# A minibinder against a NIPSNAP domain-containing protein

## The starting design

The starting design is an 87-residue minibinder modelled on a NIPSNAP domain-containing protein from Sphingomonadaceae. All structures and binding effects described here are predicted by computation, and none is a laboratory measurement.

Target: MIVEERNYSFAPADIGPFLAIYEKEGVHIAKRVLGNLLGYFRTEIGPDLNEIVHLWGFEDLNDRAVRRQALWADPEWRAFAARCPSPVRQRNRLLMPTAWSPIR

Starting binder: SPPPPLLEVRVTDDRLAAKLFLALKKAGIPFNAEIKPPPDGGRGIGSREIWIFQIYAPEEDLLKLLDENITPEEKEAILKTLREKPQ

This is the structural model for those sequences.
Amino acid sequence: MIVEERNYSFAPADIGPFLAIYEKEGVHIAKRVLGNLLGYFRTEIGPDLNEIVHLWGFEDLNDRAVRRQALWADPEWRAFAARCPSPVRQRNRLLMPTAWSPIR
Amino acid sequence: SPPPPLLEVRVTDDRLAAKLFLALKKAGIPFNAEIKPPPDGGRGIGSREIWIFQIYAPEEDLLKLLDENITPEEKEAILKTLREKPQ
């Protein structure tokens, strides 16, 4: 399994509305299509309080490619994304679990 | 002697990016990769992404890797983005 960490930074006025619409609509679509939500977090204390961090598991890079393509093509996702506040910055990491990781 | 040149290629197709990533790893070619939204075309969450590969090897090593692992059409698409950068 590979793990994708995604970091979205928002303007201070946008993070609340984003989380509200994601909870109501986005999370169900994303879980159906991407398949393996490992965690979804809002920064409590850190260098950017308006940053969210979320983690998704995939079997491999090809699985990730297929599932993300399906997400971008999904009509419900496209309608949802058009109504979301846009992040001001996004950063991604693709991580390999170590042998002692509980997530592996 | 000087370090190998930094080559940079950009790939927007995730399947092609996965092929290139695995080929570089298997060959033991030193590289970094970043995934970023497009600078002008990001539409927020779920936007198509750009893979940026930073390859620490001579261009001839990249060309050989591409010939061995990638179709001619895919090779052309990758090489259109090729840049040499100072490290």

The binder's first helix lies against a target helix, with Ala18 and Phe21 resting on target Leu61, and Asp14 touching target Ala65 and forming a salt bridge with Arg64. From the binder's strands, Ile35 meets target Asn92 and Leu94, and Trp51 meets Leu94.

A long binder loop supplies the rest. Pro37 touches target Gln90, and Ile45 sits in a pocket of target Tyr8, Phe18, Trp77, Phe80 and Cys84. Glu49 pairs with target Arg6 and Arg64 and hydrogen-bonds to Asn92, although it also lies near the like charge of target Glu4.

Each round changes the best design so far, called the incumbent, and is compared with it. Changed residues always belong to the binder.

## The long loop and the first helix

Round 1 changes Arg48 to Pro, and predicted binding is about the same. The arginine only grazes target Gln69 and Trp72, whereas the proline ring settles against Trp72. This added contact brings no clear benefit here, and the starting design remains the incumbent.

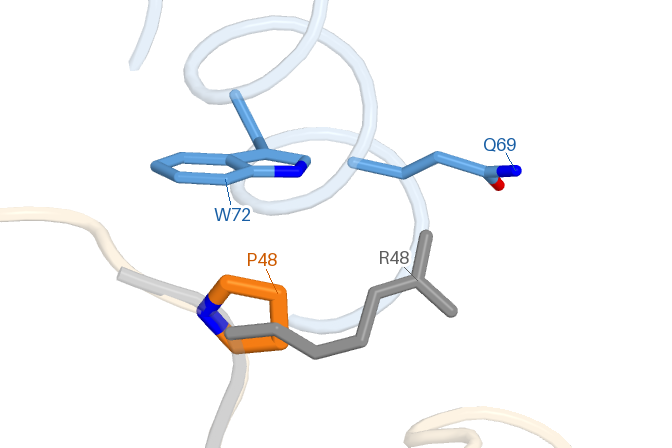
Arg48 to Pro near target Gln69 and Trp72, with the old side chain in gray, the new one in orange and target residues in blue. Each close-up shows one of several predicted models, with close polar atoms joined by dashes; the text follows the consensus of the predictions, so the two can differ.

In round 2, Ile45 to Leu performs on a par with the incumbent in silico. Leucine keeps target Tyr8 and Phe18 but loses Trp77, Phe80 and Cys84. Meanwhile, binder Asp14 gains a salt bridge to target Arg68 and binder Ser47 meets Trp72, which may offset the loss. Isoleucine stays.

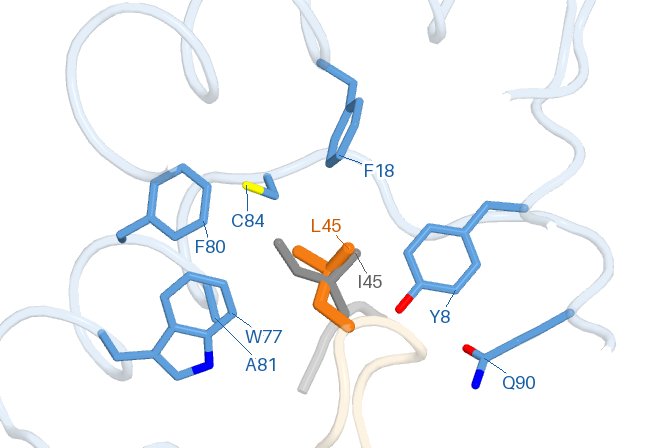
Ile45 to Leu among target Tyr8, Phe18, Trp77, Phe80 and Cys84.

Round 3 combines Asp14 to Phe with Arg43 to Glu, a pair predicted to weaken binding. The model cannot place the variant with confidence. Removing the salt bridge from Asp14 to target Arg64 could contribute, but so could reversing the charge at position 43, even though Arg43 has no consistent target partner.

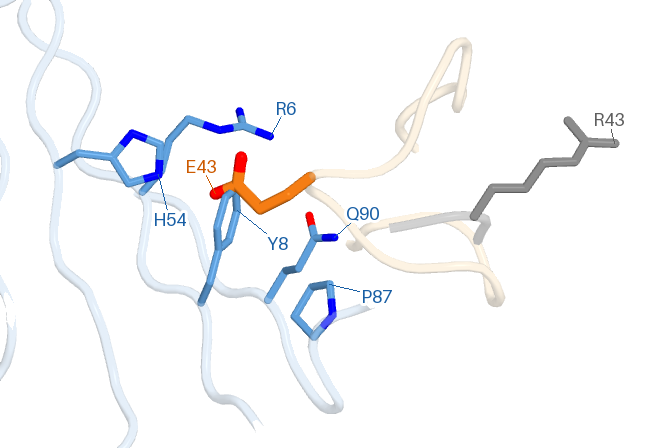
Arg43 to Glu near target Arg6, Pro87 and Gln90, with the variant laid onto the earlier design's pose.

With Phe21 to Gln and Glu49 to Ala in round 4, the design is much less likely to bind, by the model. Again no reliable pose emerges. The changes remove both an aromatic ring from target Leu61 and the carboxylate that pairs with Arg6 and Arg64, and their costs cannot be separated.

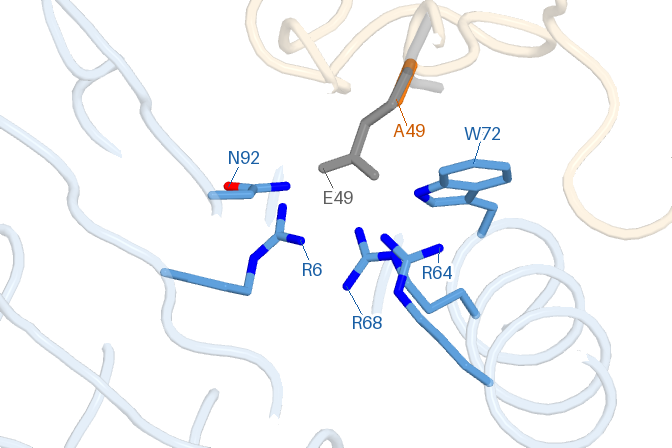
Glu49 to Ala near target Arg6, Arg64 and Asn92, with the variant laid onto the earlier design's pose.

Round 5 changes Ser47 to Gly and is predicted to improve binding. Serine only brushes target Trp72, while the glycine backbone hydrogen-bonds to Arg68. The pose shifts: binder Asp14 also pairs with Arg68, binder Arg43 hydrogen-bonds to the backbone of target Ala81 and Cys84, and Ile45 loses target Tyr8, Phe18 and Trp77. Glycine's backbone freedom plausibly lets the loop turn toward Arg68. This design becomes the incumbent.

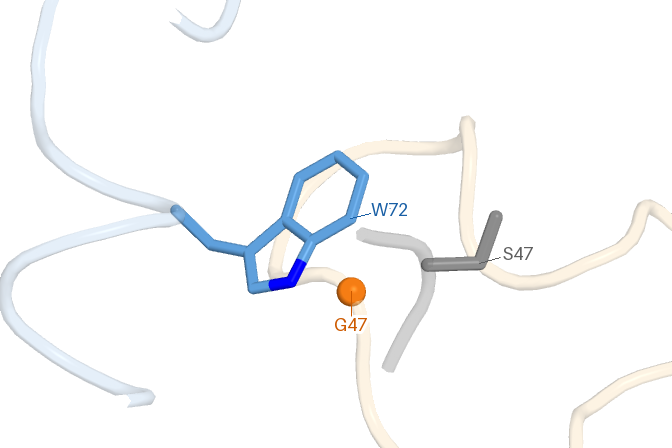
Ser47 to Gly beside target Trp72.

Round 6 pairs Arg15 to Phe with Arg48 to Pro, and the variant outperforms the incumbent in silico. Arg15 touches target Ala65 and hydrogen-bonds to Gln69, whereas phenylalanine spreads across Asn62, Ala65, Val66 and Gln69. A flat, nonpolar ring probably suits this patch of helix. Pro48 meets target Trp72, where the arginine has no lasting contact.

Binder Ile45 also regains target Trp77, adds a backbone hydrogen bond to it and reaches Pro87, while binder Arg43 loses its hydrogen bonds to target Ala81, Cys84 and Ser86. Proline alone is neutral in round 1, but that background lacks Gly47, so the credit remains shared. Both changes are carried forward.

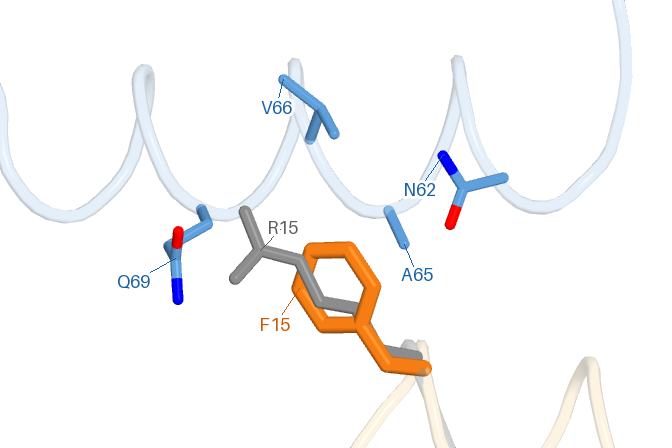
Arg15 to Phe against target Asn62, Ala65, Val66 and Gln69.

## The target's arginine cluster and helical face

Gly47 to Tyr and Glu49 to Tyr, in round 7, are together predicted to impair binding severely. In the incumbent, Glu49 forms salt bridges with target Arg6, Arg64 and Arg68. Tyr49 lies against Arg6, Gln90 and Asn92 and hydrogen-bonds to Arg6 and Gln90, but offers no charge. Tyr47 scarcely reaches target Trp72, and the backbone bond to Arg68 is gone. The new contacts apparently cannot make up for those lost around the arginines.

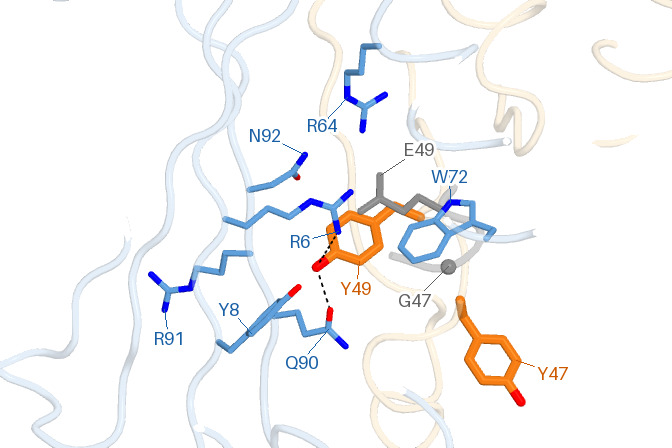
Glu49 to Tyr and Gly47 to Tyr near target Arg6, Arg64, Trp72, Gln90 and Asn92.

Round 8 changes Phe15 to Ala and Ile35 to Pro, and the design underperforms by a wide margin in silico. Alanine retains only a faint contact with target Ala65, leaving the rest of the phenylalanine's patch uncovered. Pro35 keeps target Asn92 but loses Leu94, and proline may also distort the binder's strand. Either change could account for the drop.

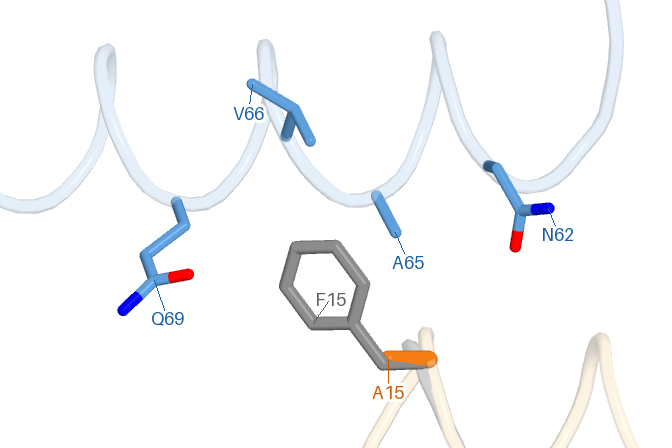
Phe15 to Ala against target Asn62, Ala65, Val66 and Gln69.

In round 9, Glu49 to Asn is predicted to weaken binding greatly. The shorter, neutral side chain makes only glancing contacts and no salt bridges. Binder Asp14 and Gly47 also lose target Arg68, although Gly46 gains a backbone hydrogen bond to target Trp72. This single change suggests that Glu49 both balances the arginines' charge and holds Arg68 in place for other binder residues.

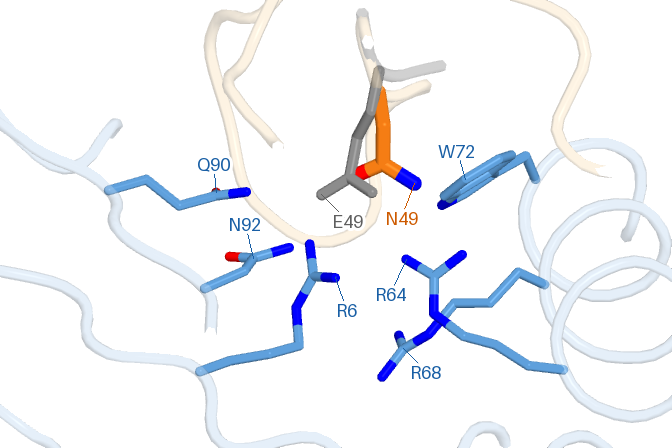
Glu49 to Asn near target Arg6, Arg64, Arg68 and Asn92.

Round 10 makes two changes, Arg43 to Gln and Ile45 to Gln, which leave the design less likely to bind, by the model. Position 43 is marginal to the interface with either residue. Gln45 keeps target Tyr8 and Trp77 but loses Phe80, Cys84, Pro87 and the backbone bond to Trp77, and binder Gly47 and Glu49 lose some of their hold on target Arg68. A polar amide in a largely nonpolar pocket is the likelier cause, though it is not tested alone.

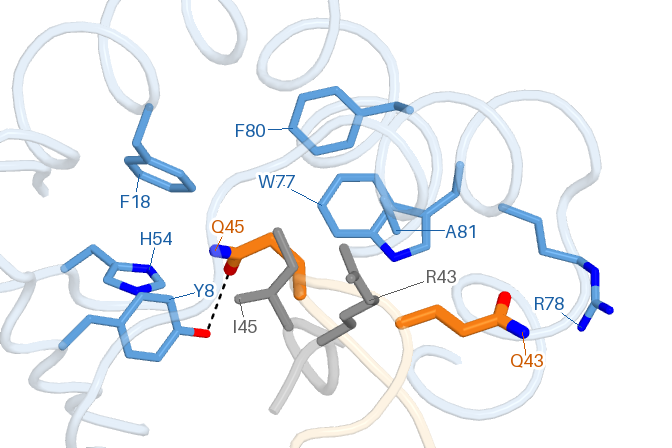
Ile45 to Gln and Arg43 to Gln near target Tyr8, Trp77, Phe80 and Ala81.

Round 11 tries Phe15 to Tyr with Ile35 to Thr, and the pair is predicted to impair binding sharply. Tyrosine keeps target Ala65 and Val66 but loses Asn62 and Gln69. Threonine trades packing against target Asn92 and Leu94 for a hydrogen bond to Asn92. Both changes add a hydroxyl to a nonpolar side chain, which may be costly to bury, but neither is isolated.

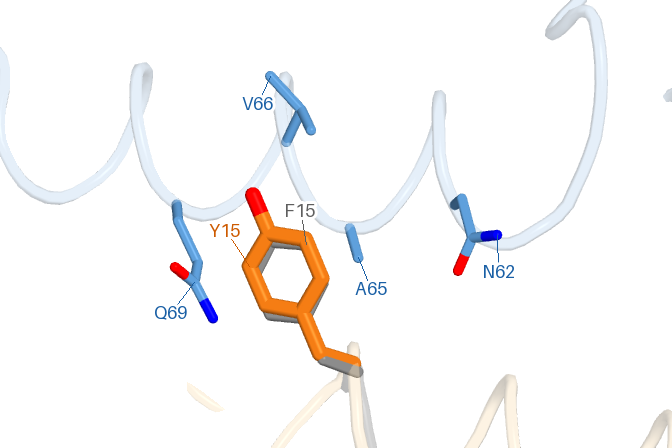
Phe15 to Tyr against target Asn62, Ala65, Val66 and Gln69.

## The loop beside target Trp72

Gly46 to Ala, in round 12, underperforms in silico. Neither residue touches the target more than lightly. With alanine, however, binder Gly47 loses its bond to target Arg68, Asp14 loses its salt bridge there, and Glu49 packs against target Trp72 instead of Arg68. The added methyl group probably disfavors the loop shape that supports these interactions.

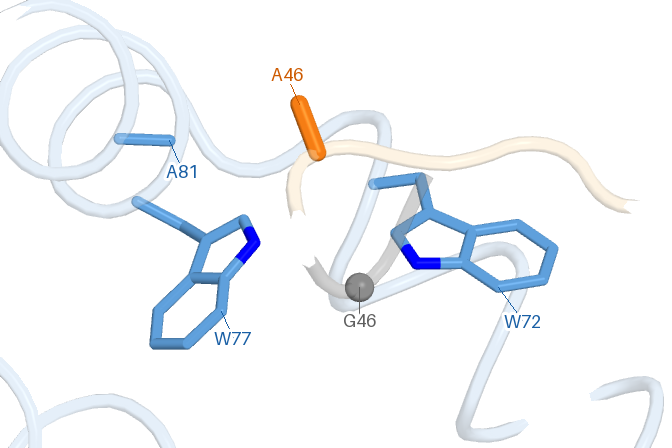
Gly46 to Ala near target Trp72, Trp77 and Ala81, with the old binder laid onto the new pose.

Round 13 changes Pro48 to Gln and is predicted to weaken binding. Both residues lie against target Trp72, so the contacts do not explain the difference. Proline may help by stiffening this version of the loop, although it brings no clear gain in the starting design.

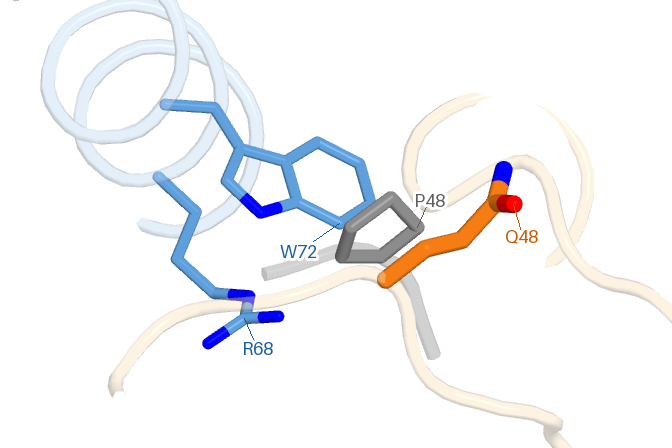
Pro48 to Gln beside target Arg68 and Trp72.

After Glu49 to Ile in round 14, the design is far less likely to bind, by the model. The salt bridges to target Arg6, Arg64 and Arg68 vanish, and isoleucine merely skims Arg64, Gln90 and Asn92. Nonpolar bulk appears to be no substitute for charge here.

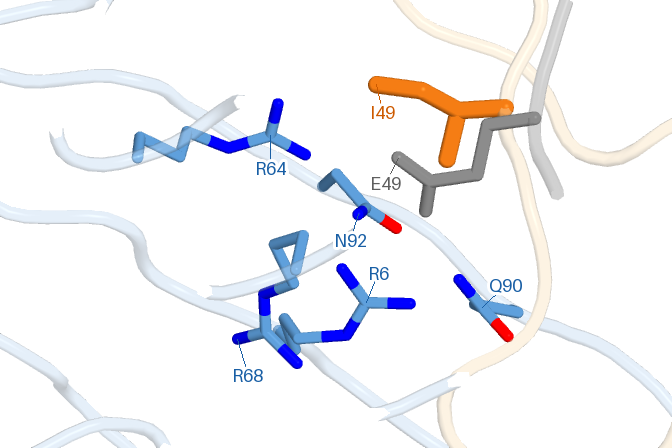
Glu49 to Ile near target Arg6, Arg64, Arg68, Gln90 and Asn92.

Round 15 combines Asp14 to Asn with Gly44 to Lys and is predicted to strengthen binding. Asn14 stays against target Ala65 but gives up the salt bridges to Arg64 and Arg68. Gly44 has no regular partner, whereas lysine lays its long chain against target Trp72 and hydrogen-bonds to the backbone of Ala81. Binder Arg43 gains a backbone bond to target Gln90, and Ile35 loses Asn92.

The lysine's contacts are a plausible source of the gain, and the charge at position 14 may be dispensable because Glu49 serves the same arginines. Neither change is tested alone, and both enter the incumbent.

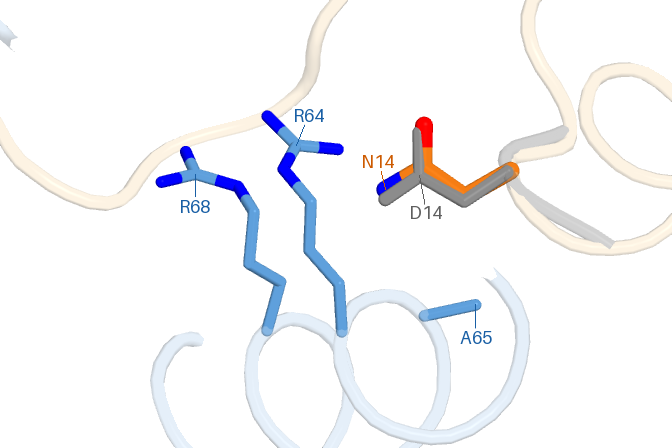
Asp14 to Asn near target Arg64, Ala65 and Arg68.

## Binder positions 15, 48 and 49

In round 16, Phe15 to Met with Glu49 to Ala underperforms heavily in silico. Methionine touches target Asn62 and Ala65 but leaves Val66 and Gln69, and Ala49 makes no stable contact. Binder Gly47 loses target Arg68, and Trp51 loses Leu61. Given rounds 9 and 14, removing the glutamate could suffice, so methionine's own effect is uncertain.

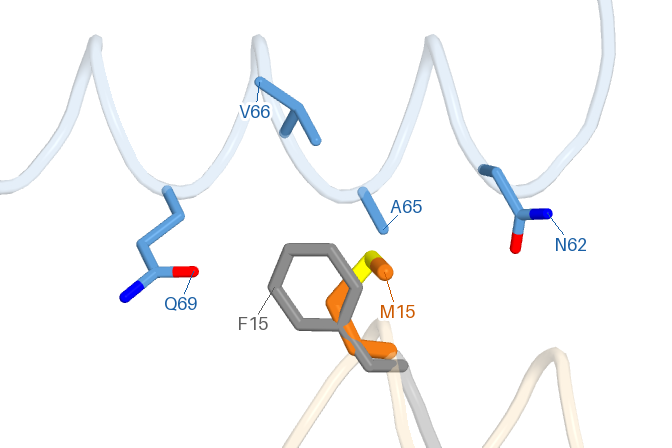
Phe15 to Met against target Asn62, Ala65, Val66 and Gln69.

Round 17 changes Glu49 to Asp, which is predicted to impair binding. Aspartate keeps the salt bridges to target Arg6, Arg64 and Arg68 but no longer packs against Arg68. The penalty is smaller than with asparagine or isoleucine, suggesting that charge matters most and that glutamate's extra methylene adds useful reach.

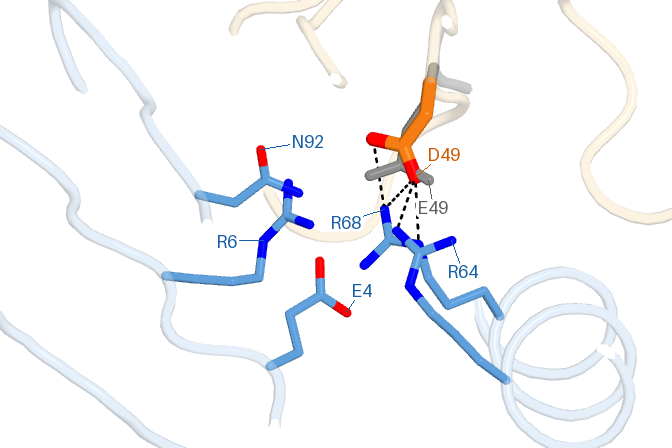
Glu49 to Asp among target Glu4, Arg6, Arg64, Arg68 and Asn92.

Phe15 to Leu and Pro48 to Arg, in round 18, make the design much less likely to bind, by the model. Leucine meets target Asn62 and Ala65 but misses Val66 and Gln69, and Arg48 does not hold Trp72. Binder Lys44 also loses Trp72, Ile45 loses target Tyr8, and Arg43 exchanges its bond to target Gln90 for one to Ser86. Poorer coverage of the helix and a rearranged loop may both contribute.

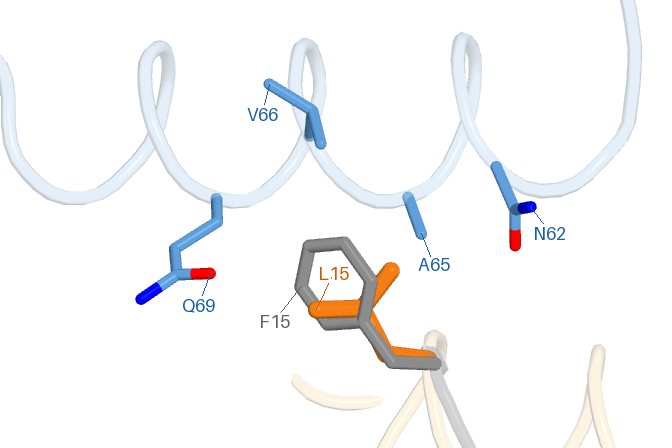
Phe15 to Leu against target Asn62, Ala65, Val66 and Gln69.

Round 19 pairs Phe15 to His with Glu49 to Gln and is predicted to weaken binding. Histidine keeps target Ala65 and Val66 but loses Gln69. Glutamine replaces the salt bridges with hydrogen bonds to target Arg6 and Asn92, while binder Gly47 loses target Arg68 and Trp51 loses Leu61. The drop is milder than in round 16, perhaps because these residues roughly preserve the original shapes.

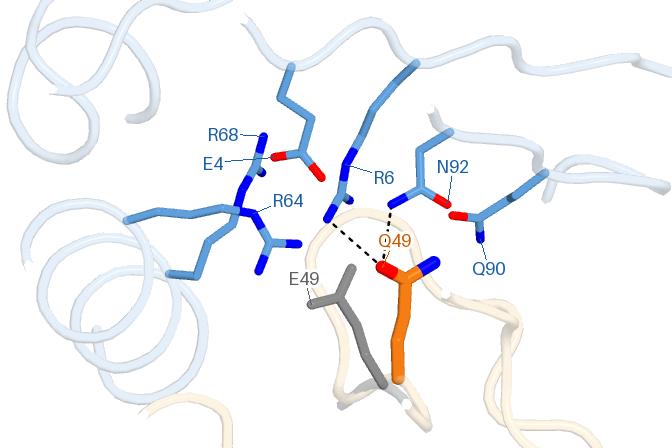
Glu49 to Gln among target Glu4, Arg6, Arg64, Arg68, Gln90 and Asn92.

## The resulting complex

The best design is the incumbent from round 15, carrying Asn14, Phe15, Lys44, Gly47 and Pro48. It is predicted to bind far better than the starting design, and its interface is modelled with confidence.

Final binder: SPPPPLLEVRVTDNFLAAKLFLALKKAGIPFNAEIKPPPDGGRKIGGPEIWIFQIYAPEEDLLKLLDENITPEEKEAILKTLREKPQ

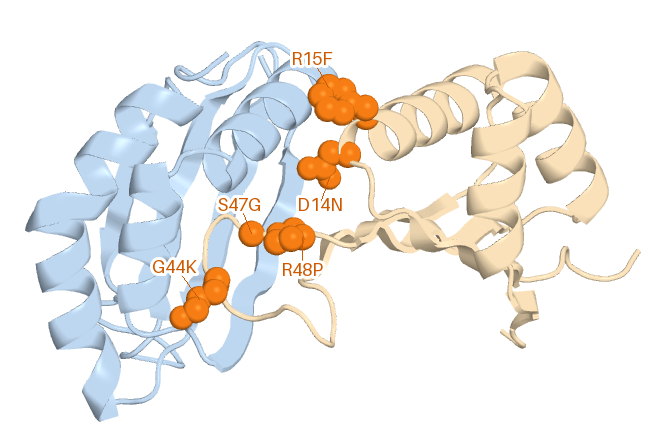
The whole final complex, with the target in pale blue, the binder in pale orange and the side chains that differ from the start as orange spheres.

## What the target wants from a binder

The predictions most clearly favor glutamate at binder position 49, facing target Arg6, Arg64 and Arg68, despite the nearby Glu4. Aspartate is a partial substitute, and every variant with a neutral residue there does worse. An acid at position 14 is not required, at least alongside Lys44.

Around this charged center, the predictions favor nonpolar packing: Phe15 over target Ala65, Val66 and Gln69, and Ile45 in the pocket around target Tyr8, Trp77 and Phe80, where leucine is tolerated in the starting design. Binder Ala18, Phe21 and Trp51 cover target Leu61, and Ile35 covers Leu94. Variants with smaller or more polar residues at 15, 21 or 35, or glutamine at 45, all underperform, though always in company with another change.

In the loop, the model prefers glycine at 46 and 47, which appears to let the backbone reach target Arg68, and proline at 48 against target Trp72. The best design adds Lys44, spanning target Trp72 and Ala81. On these predictions, the changes to avoid are removing the charge at 49, adding side chains at 46 or 47, and replacing the proline in the glycine-rich loop.